# Reading side-chain swaps in a minibinder for BLi01253

The target is the UPF0738 protein BLi01253/BL05110 from Bacillus licheniformis.

Target sequence: MQNRIEITEANLRNDRLVLTSEINDGAERKPAGRMLTDSDHFAFVYILEQDESFEYVILNEGIWSDLKAALDAGLPVFLHIGNTELELNGFHDELGYLIENIKDNANYGEEMEERVKRIFL

Starting binder sequence: GYVLEIKILGNPDVSAEEIVEVAKELGVEKVLAAEVGKNLFFKIPDPSEELAEKVIARMEEIVKKLSEDLKGRRGTFTVRFRPSEEELR

In silico complex, binder last:
Amino acid sequence: MQNRIEITEANLRNDRLVLTSEINDGAERKPAGRMLTDSDHFAFVYILEQDESFEYVILNEGIWSDLKAALDAGLPVFLHIGNTELELNGFHDELGYLIENIKDNANYGEEMEERVKRIFL
Amino acid sequence: GYVLEIKILGNPDVSAEEIVEVAKELGVEKVLAAEVGKNLFFKIPDPSEELAEKVIARMEEIVKKLSEDLKGRRGTFTVRFRPSEEELR
Repeated sequence: MQNRIEITEANLRNDRLVLTSEINDGAERKPAGRMLTDSDHFAFVYILEQDESFEYVILNEGIWSDLKAALDAGLPVFLHIGNTELELNGFHDELGYLIENIKDNANYGEEMEERVKRIFL
Repeated sequence: GYVLEIKILGNPDVSAEEIVEVAKELGVEKVLAAEVGKNLFFKIPDPSEELAEKVIARMEEIVKKLSEDLKGRRGTFTVRFRPSEEELR
């Protein structure tokens, strides 16, 4: 998988969850409003669009507790890049759908299912 | 114009390349594809209504067959055919 944006920190504030990466370029990005599951690496992936290609925001297990907190509190999720914060629209609906899609689904493997259940269910 | 988005989840037996080839056989000229583990996402810009219908129907057939072959929960196919961001409101 190319064009990865690894999330290094998740900071829960009163009005939002802010995800931080090592990326600090000025490239313009648009949220695609869609998420996927990377069960081989125990991560969720949020899709960004840049020009005519996709970039992948990697949400590894280390931040899942913060994602759960944001989901429970109904807080919007933002990605901090450079001097701005980009709202990741559709995040709650997409993440909720992926969690339910993984529940009791042998196609993702037992370890992925167990890890998701431990934190989100 | 419109955009056709297709998301296929939890399918270990089909690749993005296979789906892209099927779309091209139906007449799709441009498709953006993502493959992450067992999840696939496709964005087809500005298809004709007829082409969109053909693509959706074909993808439903593929997903239905795969659902019959697998165990576990299946809610694995979603489609969104929406105005492009340029045409919102």

Every structure here is predicted, and every verdict on binding is computed from those structures, not measured.

## The polar rim and the target's sheet

Problem: Binder Lys38 hydrogen-bonds to the backbone of target Asn107, and binder Lys43 forms a salt bridge with target Glu49. What follows from swapping lysine 38 to serine and lysine 43 to histidine?

Solution: The variant ranks far lower and cannot be placed reliably on the target. Shorter, largely uncharged side chains probably miss the lysines' partners. The start remains the working design.

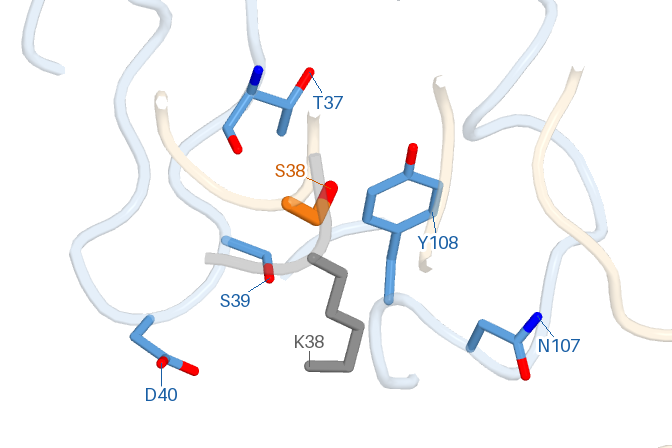
Lysine 38 to serine, overlaid on the earlier pose near target Asn107 and Tyr108, with the old side chain gray, the new orange and target residues blue. In every panel, a dashed line is a polar contact in that particular model; the text counts only contacts that most of the models share.

Problem: Binder Arg73 pairs with target Glu100, while binder Thr78 only grazes target Arg34 and Tyr97. How do arginine 73 to glutamate and threonine 78 to valine fare?

Solution: The pair ranks higher and enters the working design. Glu73 finds no lasting partner, but Val78 rests against target Tyr97, and binder Asn11 gains contacts with target Ser39, Asn107 and Tyr108. A methyl group may suit the Tyr97 ring better than a hydroxyl, though neither swap is tested alone.

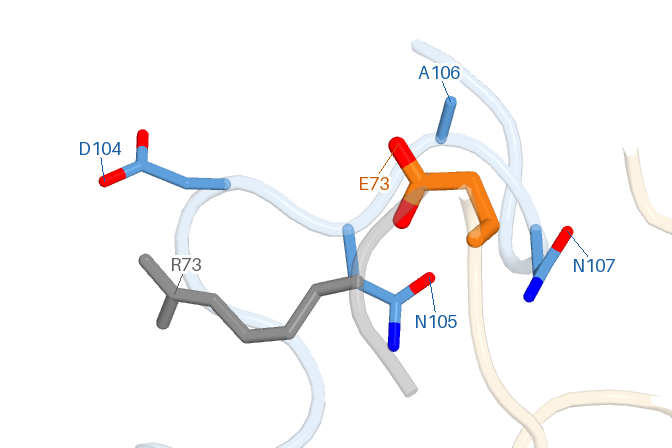
Arginine 73 to glutamate near target Asn105 and Asn107, with the old binder overlaid on the new pose.

Problem: Binder Val36 nestles among target Leu36, Asp38, Val45 and Tyr56; binder Arg80 touches target Arg34 and Glu94. What about valine 36 to tyrosine with arginine 80 to glutamine?

Solution: The swaps are predicted to be harmless but bring no gain, and are not kept. Tyr36 hydrogen-bonds to target Arg4, and Gln80 to target Arg34. Lost packing around target Leu36 may offset these bonds.

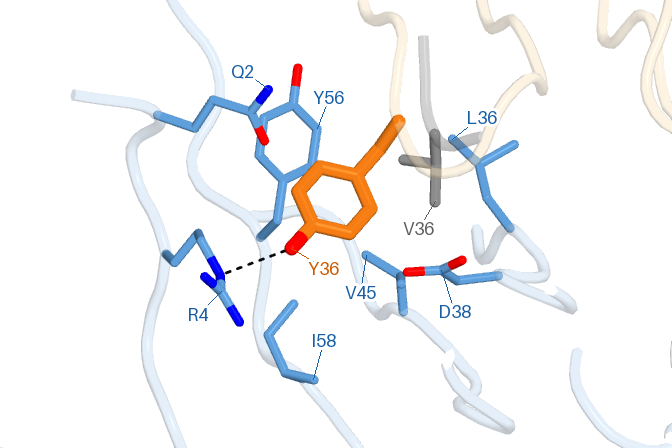
Valine 36 to tyrosine among target Arg4, Leu36, Val45 and Tyr56.

Problem: Binder Glu5 pairs with target Arg34, and binder Phe41, on the third strand, covers target Arg34, Leu36, Ile47 and Phe54. Where do glutamate 5 to aspartate and phenylalanine 41 to leucine lead?

Solution: This variant comes out behind in the prediction. Both residues keep their partners, although binder Asn11 loses its contacts. Leucine may fill this largely hydrophobic patch less completely than a ring.

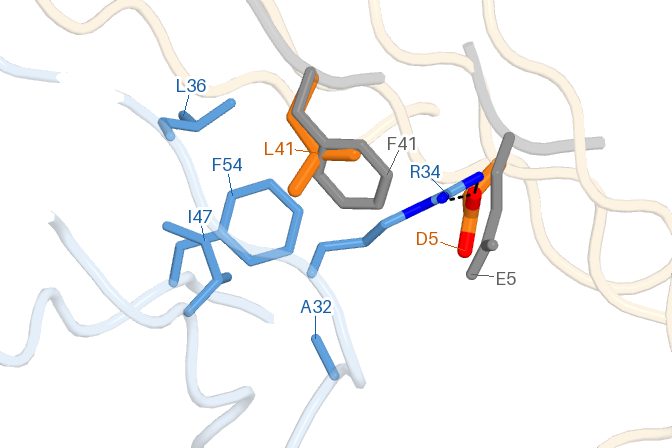
Phenylalanine 41 to leucine and glutamate 5 to aspartate, with target Arg34, Leu36, Ile47 and Phe54.

Problem: Binder Glu5 and Arg80 flank target Arg34, Lys7 reaches target Met35, Leu36 and Glu94, and Leu32 leans on target Glu52 and Phe54. What if we swap glutamate 5 to aspartate, lysine 7 to arginine, leucine 32 to alanine and arginine 80 to serine?

Solution: Predicted binding is much weaker. Arg7 keeps lysine's partners but approaches the likewise positive target Arg34, Ala32 loses target Glu52, and Ser80 gives up a salt bridge to target Glu94. Repulsion and thinner packing could both contribute.

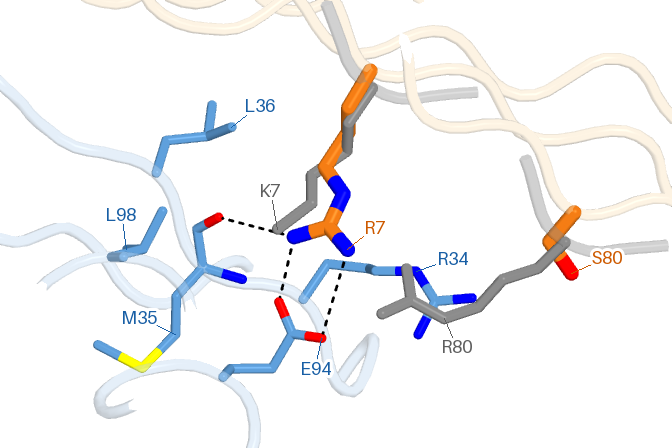
Lysine 7 to arginine and arginine 80 to serine beside target Arg34, Met35 and Glu94.

## The target's Asn107 loop and the binder's strands

Problem: Binder loop residues Glu73 and Gly75 lack stable partners, while Arg80 and Arg82 sit near target Arg34. What comes of glutamate 73 to arginine, glycine 75 to isoleucine, arginine 80 to serine and arginine 82 to tyrosine?

Solution: The variant is predicted to bind more tightly and becomes the working design. Arg73 lies against target Asn107, and binder Gly10, Gly72 and Arg74 gain hydrogen bonds in that region. The other new side chains make only glancing contact. Less positive charge near target Arg34 and a better seated loop are plausible reasons.

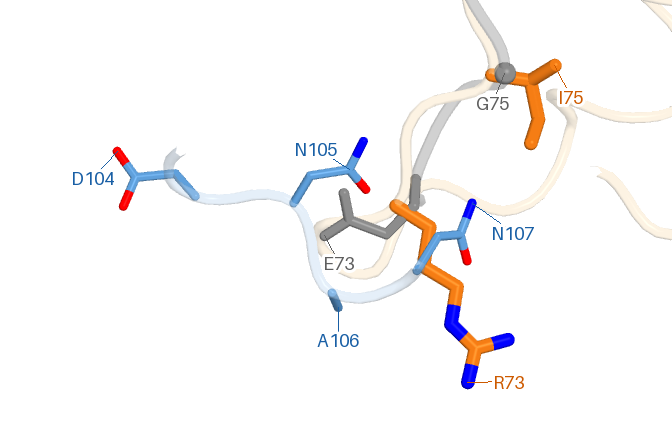
Glutamate 73 to arginine and glycine 75 to isoleucine along target Asp104 through Asn107.

Problem: The backbone of binder Gly10 bonds to target Asn107 and Tyr108, and binder Phe41 covers the patch around target Ile47. How does the prediction treat glycine 10 to aspartate with phenylalanine 41 to histidine?

Solution: It ranks the variant far lower, with no trustworthy arrangement of the complex. The loop may need glycine's compactness, and histidine may be too polar for the patch.

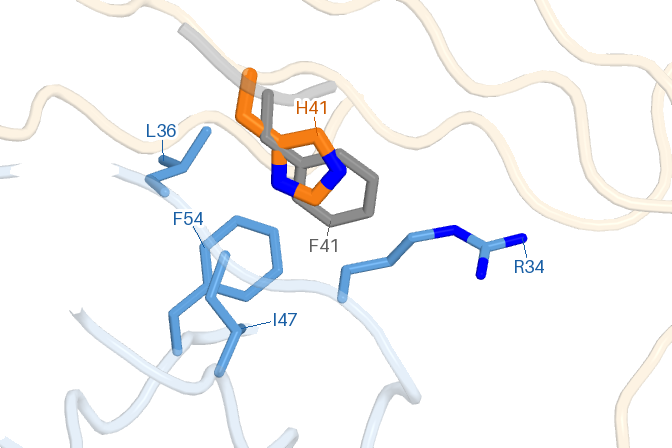
Phenylalanine 41 to histidine with target Arg34, Leu36, Ile47 and Phe54.

Problem: In the binder, Gly37 skims target Asp38, Asn39 bonds to target Thr37's backbone, Lys43 pairs with target Glu49, and Arg73 touches target Asn107. What happens with glycine 37 to methionine, asparagine 39 to methionine, lysine 43 to phenylalanine and arginine 73 to isoleucine?

Solution: The set is predicted to be very harmful, leaving the binder's position uncertain. These hydrophobic side chains cannot reproduce the hydrogen bond or salt bridge, which probably contributes.

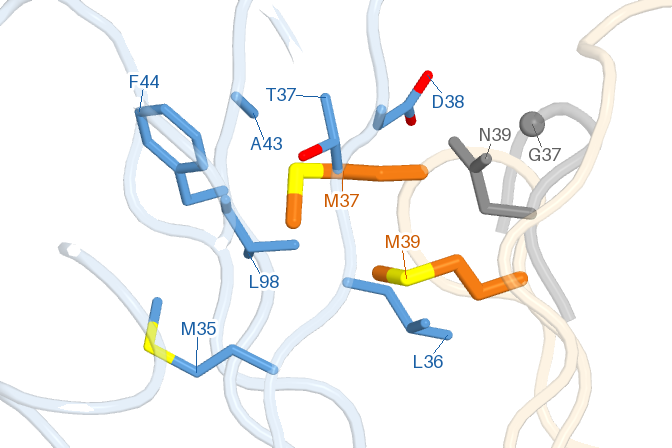
Asparagine 39 to methionine and glycine 37 to methionine, overlaid on the earlier pose near target Thr37 and Asp38.

Problem: Binder Val36 sits against the target's sheet, while binder Arg74 bonds to the backbone of target Asn101, Lys103 and Asp104. What do valine 36 to histidine and arginine 74 to lysine do?

Solution: They come out far behind in the prediction. The binder shifts, and neither new residue holds a contact. Histidine may fit valine's partly hydrophobic site poorly, or lysine may loosen the loop; this variant cannot tell us which.

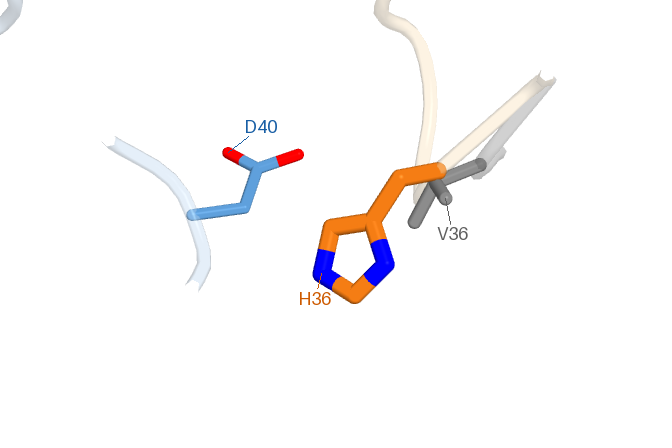
Valine 36 to histidine near target Asp40, with the old binder overlaid on the new pose.

Problem: Binder Leu9 touches target Tyr97 and Asn101, Phe41 covers the target's sheet, and Lys43 and Glu85 pair with target Glu49 and Lys30, respectively. What results from leucine 9 to alanine, phenylalanine 41 to leucine, lysine 43 to glutamate and glutamate 85 to aspartate?

Solution: The variant is predicted to bind far more weakly, and no dependable complex emerges. Smaller side chains probably thin the packing, while Glu43 would face the equally negative target Glu49.

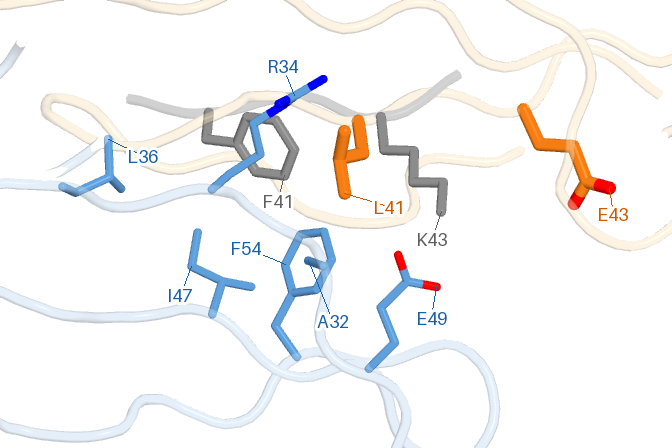
Phenylalanine 41 to leucine and lysine 43 to glutamate, overlaid on the earlier pose near target Ile47, Glu49 and Phe54.

Problem: Binder Ala16, in the first helix, has no regular target contact, whereas Arg74 holds the target's backbone. What should we expect from alanine 16 to proline with arginine 74 to lysine?

Solution: The variant ranks about level, and the working design stays. Lys74 loses arginine's side-chain bonds, but its backbone still bonds to target Asn105 and Asn107, which may suffice. That makes binder His36 the likelier cause of the drop in the earlier variant that pairs it with Lys74.

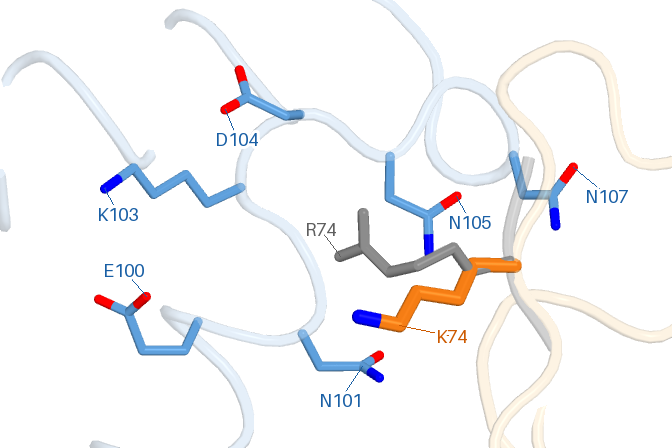
Arginine 74 to lysine beside target Asn101, Lys103, Asp104, Asn105 and Asn107.

Problem: Binder Lys43 pairs with target Glu49, and binder Thr76 hydrogen-bonds to target Asn101. How do lysine 43 to threonine and threonine 76 to isoleucine compare?

Solution: They rank lower. Thr43 merely brushes target Phe54, and Ile76 touches target Asn101 without a hydrogen bond. Packing apparently fails to repay the lost polar interactions.

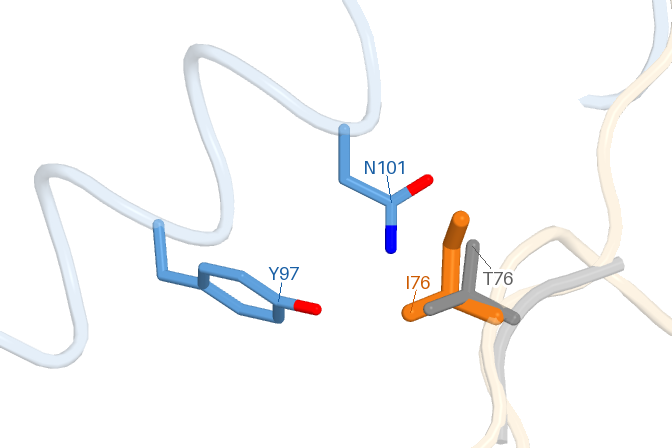
Threonine 76 to isoleucine beside target Tyr97 and Asn101.

## The binder's contact loops

Problem: Binder Gly10 bonds to target Asn107 and Tyr108, Ala34 meets target Phe54 and Tyr56, Tyr82 grazes target Arg34, and Glu85 pairs with target Lys30. What about glycine 10 to glutamine, alanine 34 to leucine, tyrosine 82 to glutamate and glutamate 85 to tyrosine?

Solution: The variant falls far behind in the prediction. Gln10 adds bonds to target Thr37 and Ser39, and Leu34 reaches target Ile47. However, the salt bridge disappears and binder Leu9 leaves target Tyr97 and Asn101. Added bulk may displace more useful contacts.

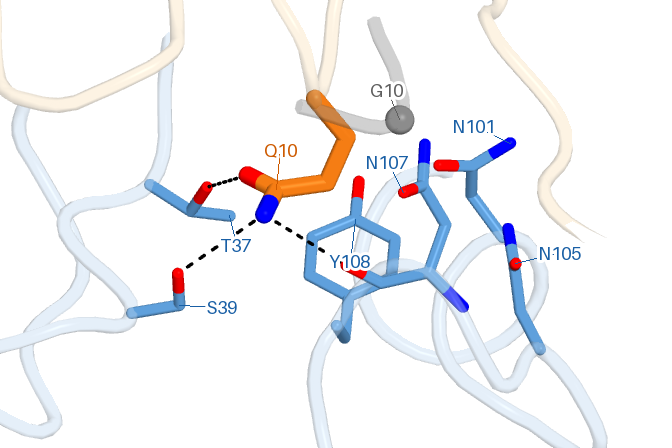
Glycine 10 to glutamine among target Thr37, Ser39, Asn107 and Tyr108.

Problem: Binder Gly72 shares a backbone hydrogen bond with target Ala106, and binder Arg74 bonds along the same target loop. What follows from glycine 72 to arginine and arginine 74 to phenylalanine?

Solution: The pair is predicted to be harmful. Arg72 loses the bond, while Phe74 keeps its backbone bonds to target Asn105 and Asn107. Since lysine is tolerated at 74 without arginine's side-chain bonds, losing glycine or adding the ring is the likelier cost.

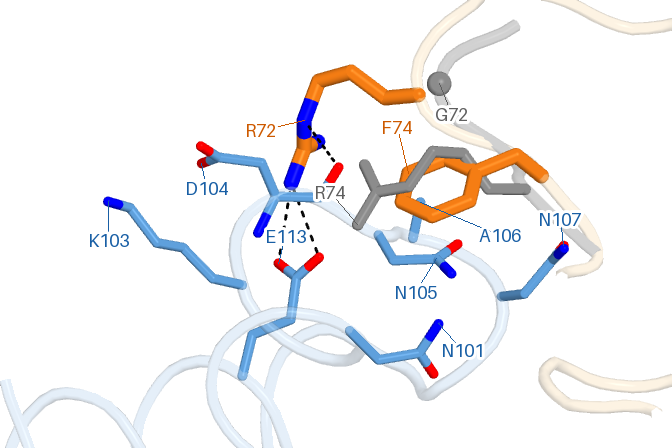
Arginine 74 to phenylalanine and glycine 72 to arginine near target Asn105, Ala106 and Asn107.

## Across the binder's sheet

Problem: Binder Lys7 and Lys43 pair with target Glu94 and Glu49, respectively; Ala34 meets target Phe54 and Tyr56, and Val78 meets target Tyr97. How do lysine 7 to arginine, alanine 34 to valine, lysine 43 to asparagine and valine 78 to isoleucine fare?

Solution: They rank much lower. Ile78 keeps its partner, but Arg7 again nears target Arg34, Asn43 forms no salt bridge, and Val34 loses target Phe54. Binder Val36 also parts from target Val45 and Tyr56. Charge matching and fit probably both suffer.

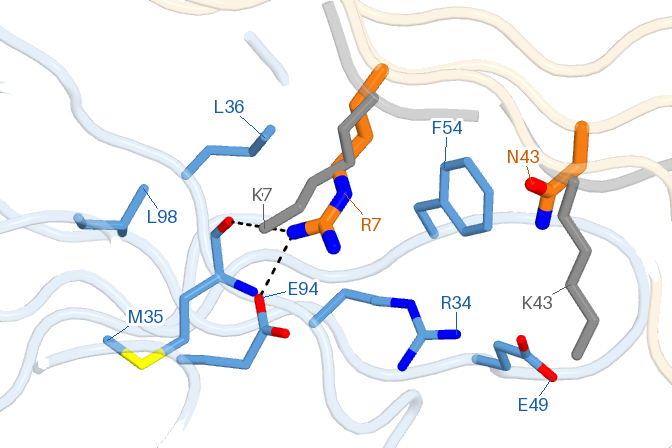
Lysine 7 to arginine and lysine 43 to asparagine with target Arg34, Glu49 and Glu94.

Problem: Binder Asn39 bonds to target Thr37's backbone, Glu35 and Leu40 skim target Tyr56 and Leu36, and Lys71 has no fixed partner. What comes of glutamate 35 to aspartate, asparagine 39 to tyrosine, leucine 40 to isoleucine and lysine 71 to glutamate?

Solution: Much weaker binding is predicted. Tyr39 presses against target Thr37 without the hydrogen bond, and binder Leu9 loses target Asn101. A small polar side chain may suit position 39, though the other swaps could matter too.

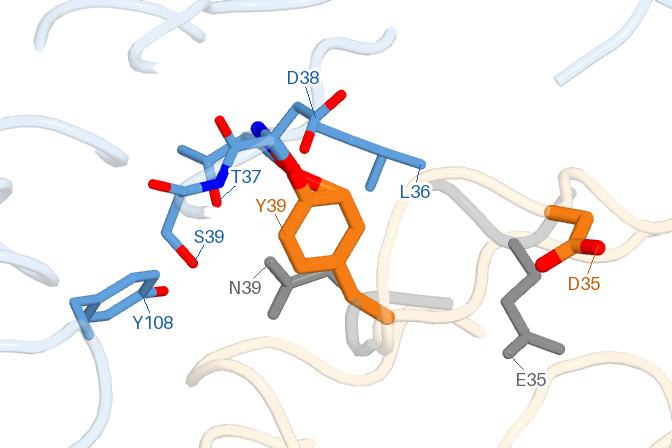
Asparagine 39 to tyrosine and glutamate 35 to aspartate near target Leu36, Thr37 and Tyr108.

Problem: Binder Phe41 covers the patch around target Ile47, and nearby Lys43 pairs with target Glu49. What happens with phenylalanine 41 to leucine and lysine 43 to glutamine?

Solution: This variant ranks far lower and has no credible placement. Reducing the packing surface while removing the neighboring charge probably undermines this strand's hold.

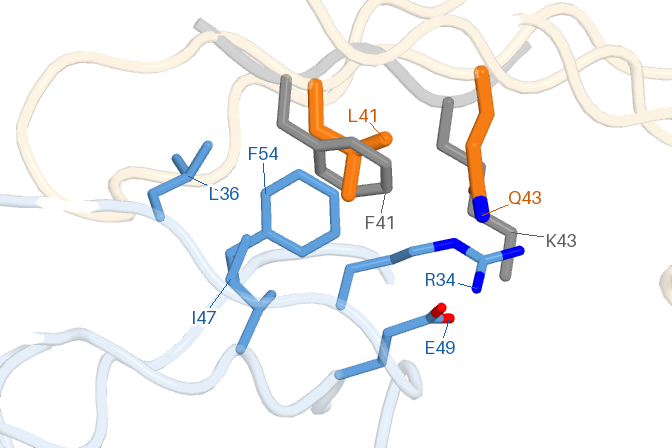
Phenylalanine 41 to leucine and lysine 43 to glutamine, overlaid on the earlier pose near target Ile47, Glu49 and Phe54.

Problem: Neither binder Phe77, on the fourth strand, nor the terminal Arg89 keeps contact with the target. What do phenylalanine 77 to leucine and arginine 89 to glutamine do?

Solution: They are predicted to be helpful and join the working design. Neither new residue engages the target steadily, so the contacts do not explain the gain.

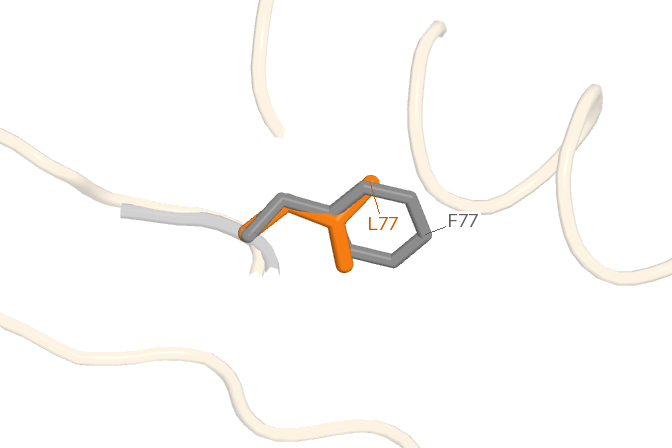
Phenylalanine 77 to leucine, with no target residue close enough to draw.

## The whole interface

That last variant is the best overall and ranks far higher than the start. It carries Ile75, Leu77, Val78, Ser80, Tyr82 and Gln89, with Arg73 restored.

Final binder sequence: GYVLEIKILGNPDVSAEEIVEVAKELGVEKVLAAEVGKNLFFKIPDPSEELAEKVIARMEEIVKKLSEDLKGRRITLVVSFYPSEEELQ

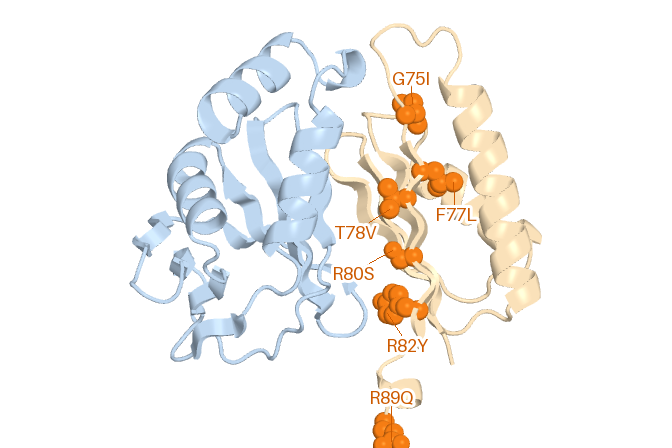
The final complex, with the target pale blue, the binder pale orange and side chains that differ from the start as orange spheres.

What does this target want? Because the swaps come in groups, the lessons are inferences. The predictions favor close hydrophobic packing: binder Phe41, Leu32, a small Ala34 and Val36 against the target's sheet, with Leu9 and Val78 against target Tyr97. Tyrosine appears tolerable at binder position 36.

Around that packing, they favor binder Lys43 opposite target Glu49, Lys7 opposite target Glu94, and glutamates 5 and 85 opposite target Arg34 and Lys30. Binder Gly10, Gly72 and arginine or lysine at 74 supply backbone bonds to the target's Asn107 loop, while binder Asn39 bonds to target Thr37.

The predictions disfavor extra positive charge near target Arg34, bulk at binder positions 10, 34, 39 and 72, histidine at 36, and smaller or more polar residues at 41. Every variant that gives up binder Lys43 ranks lower.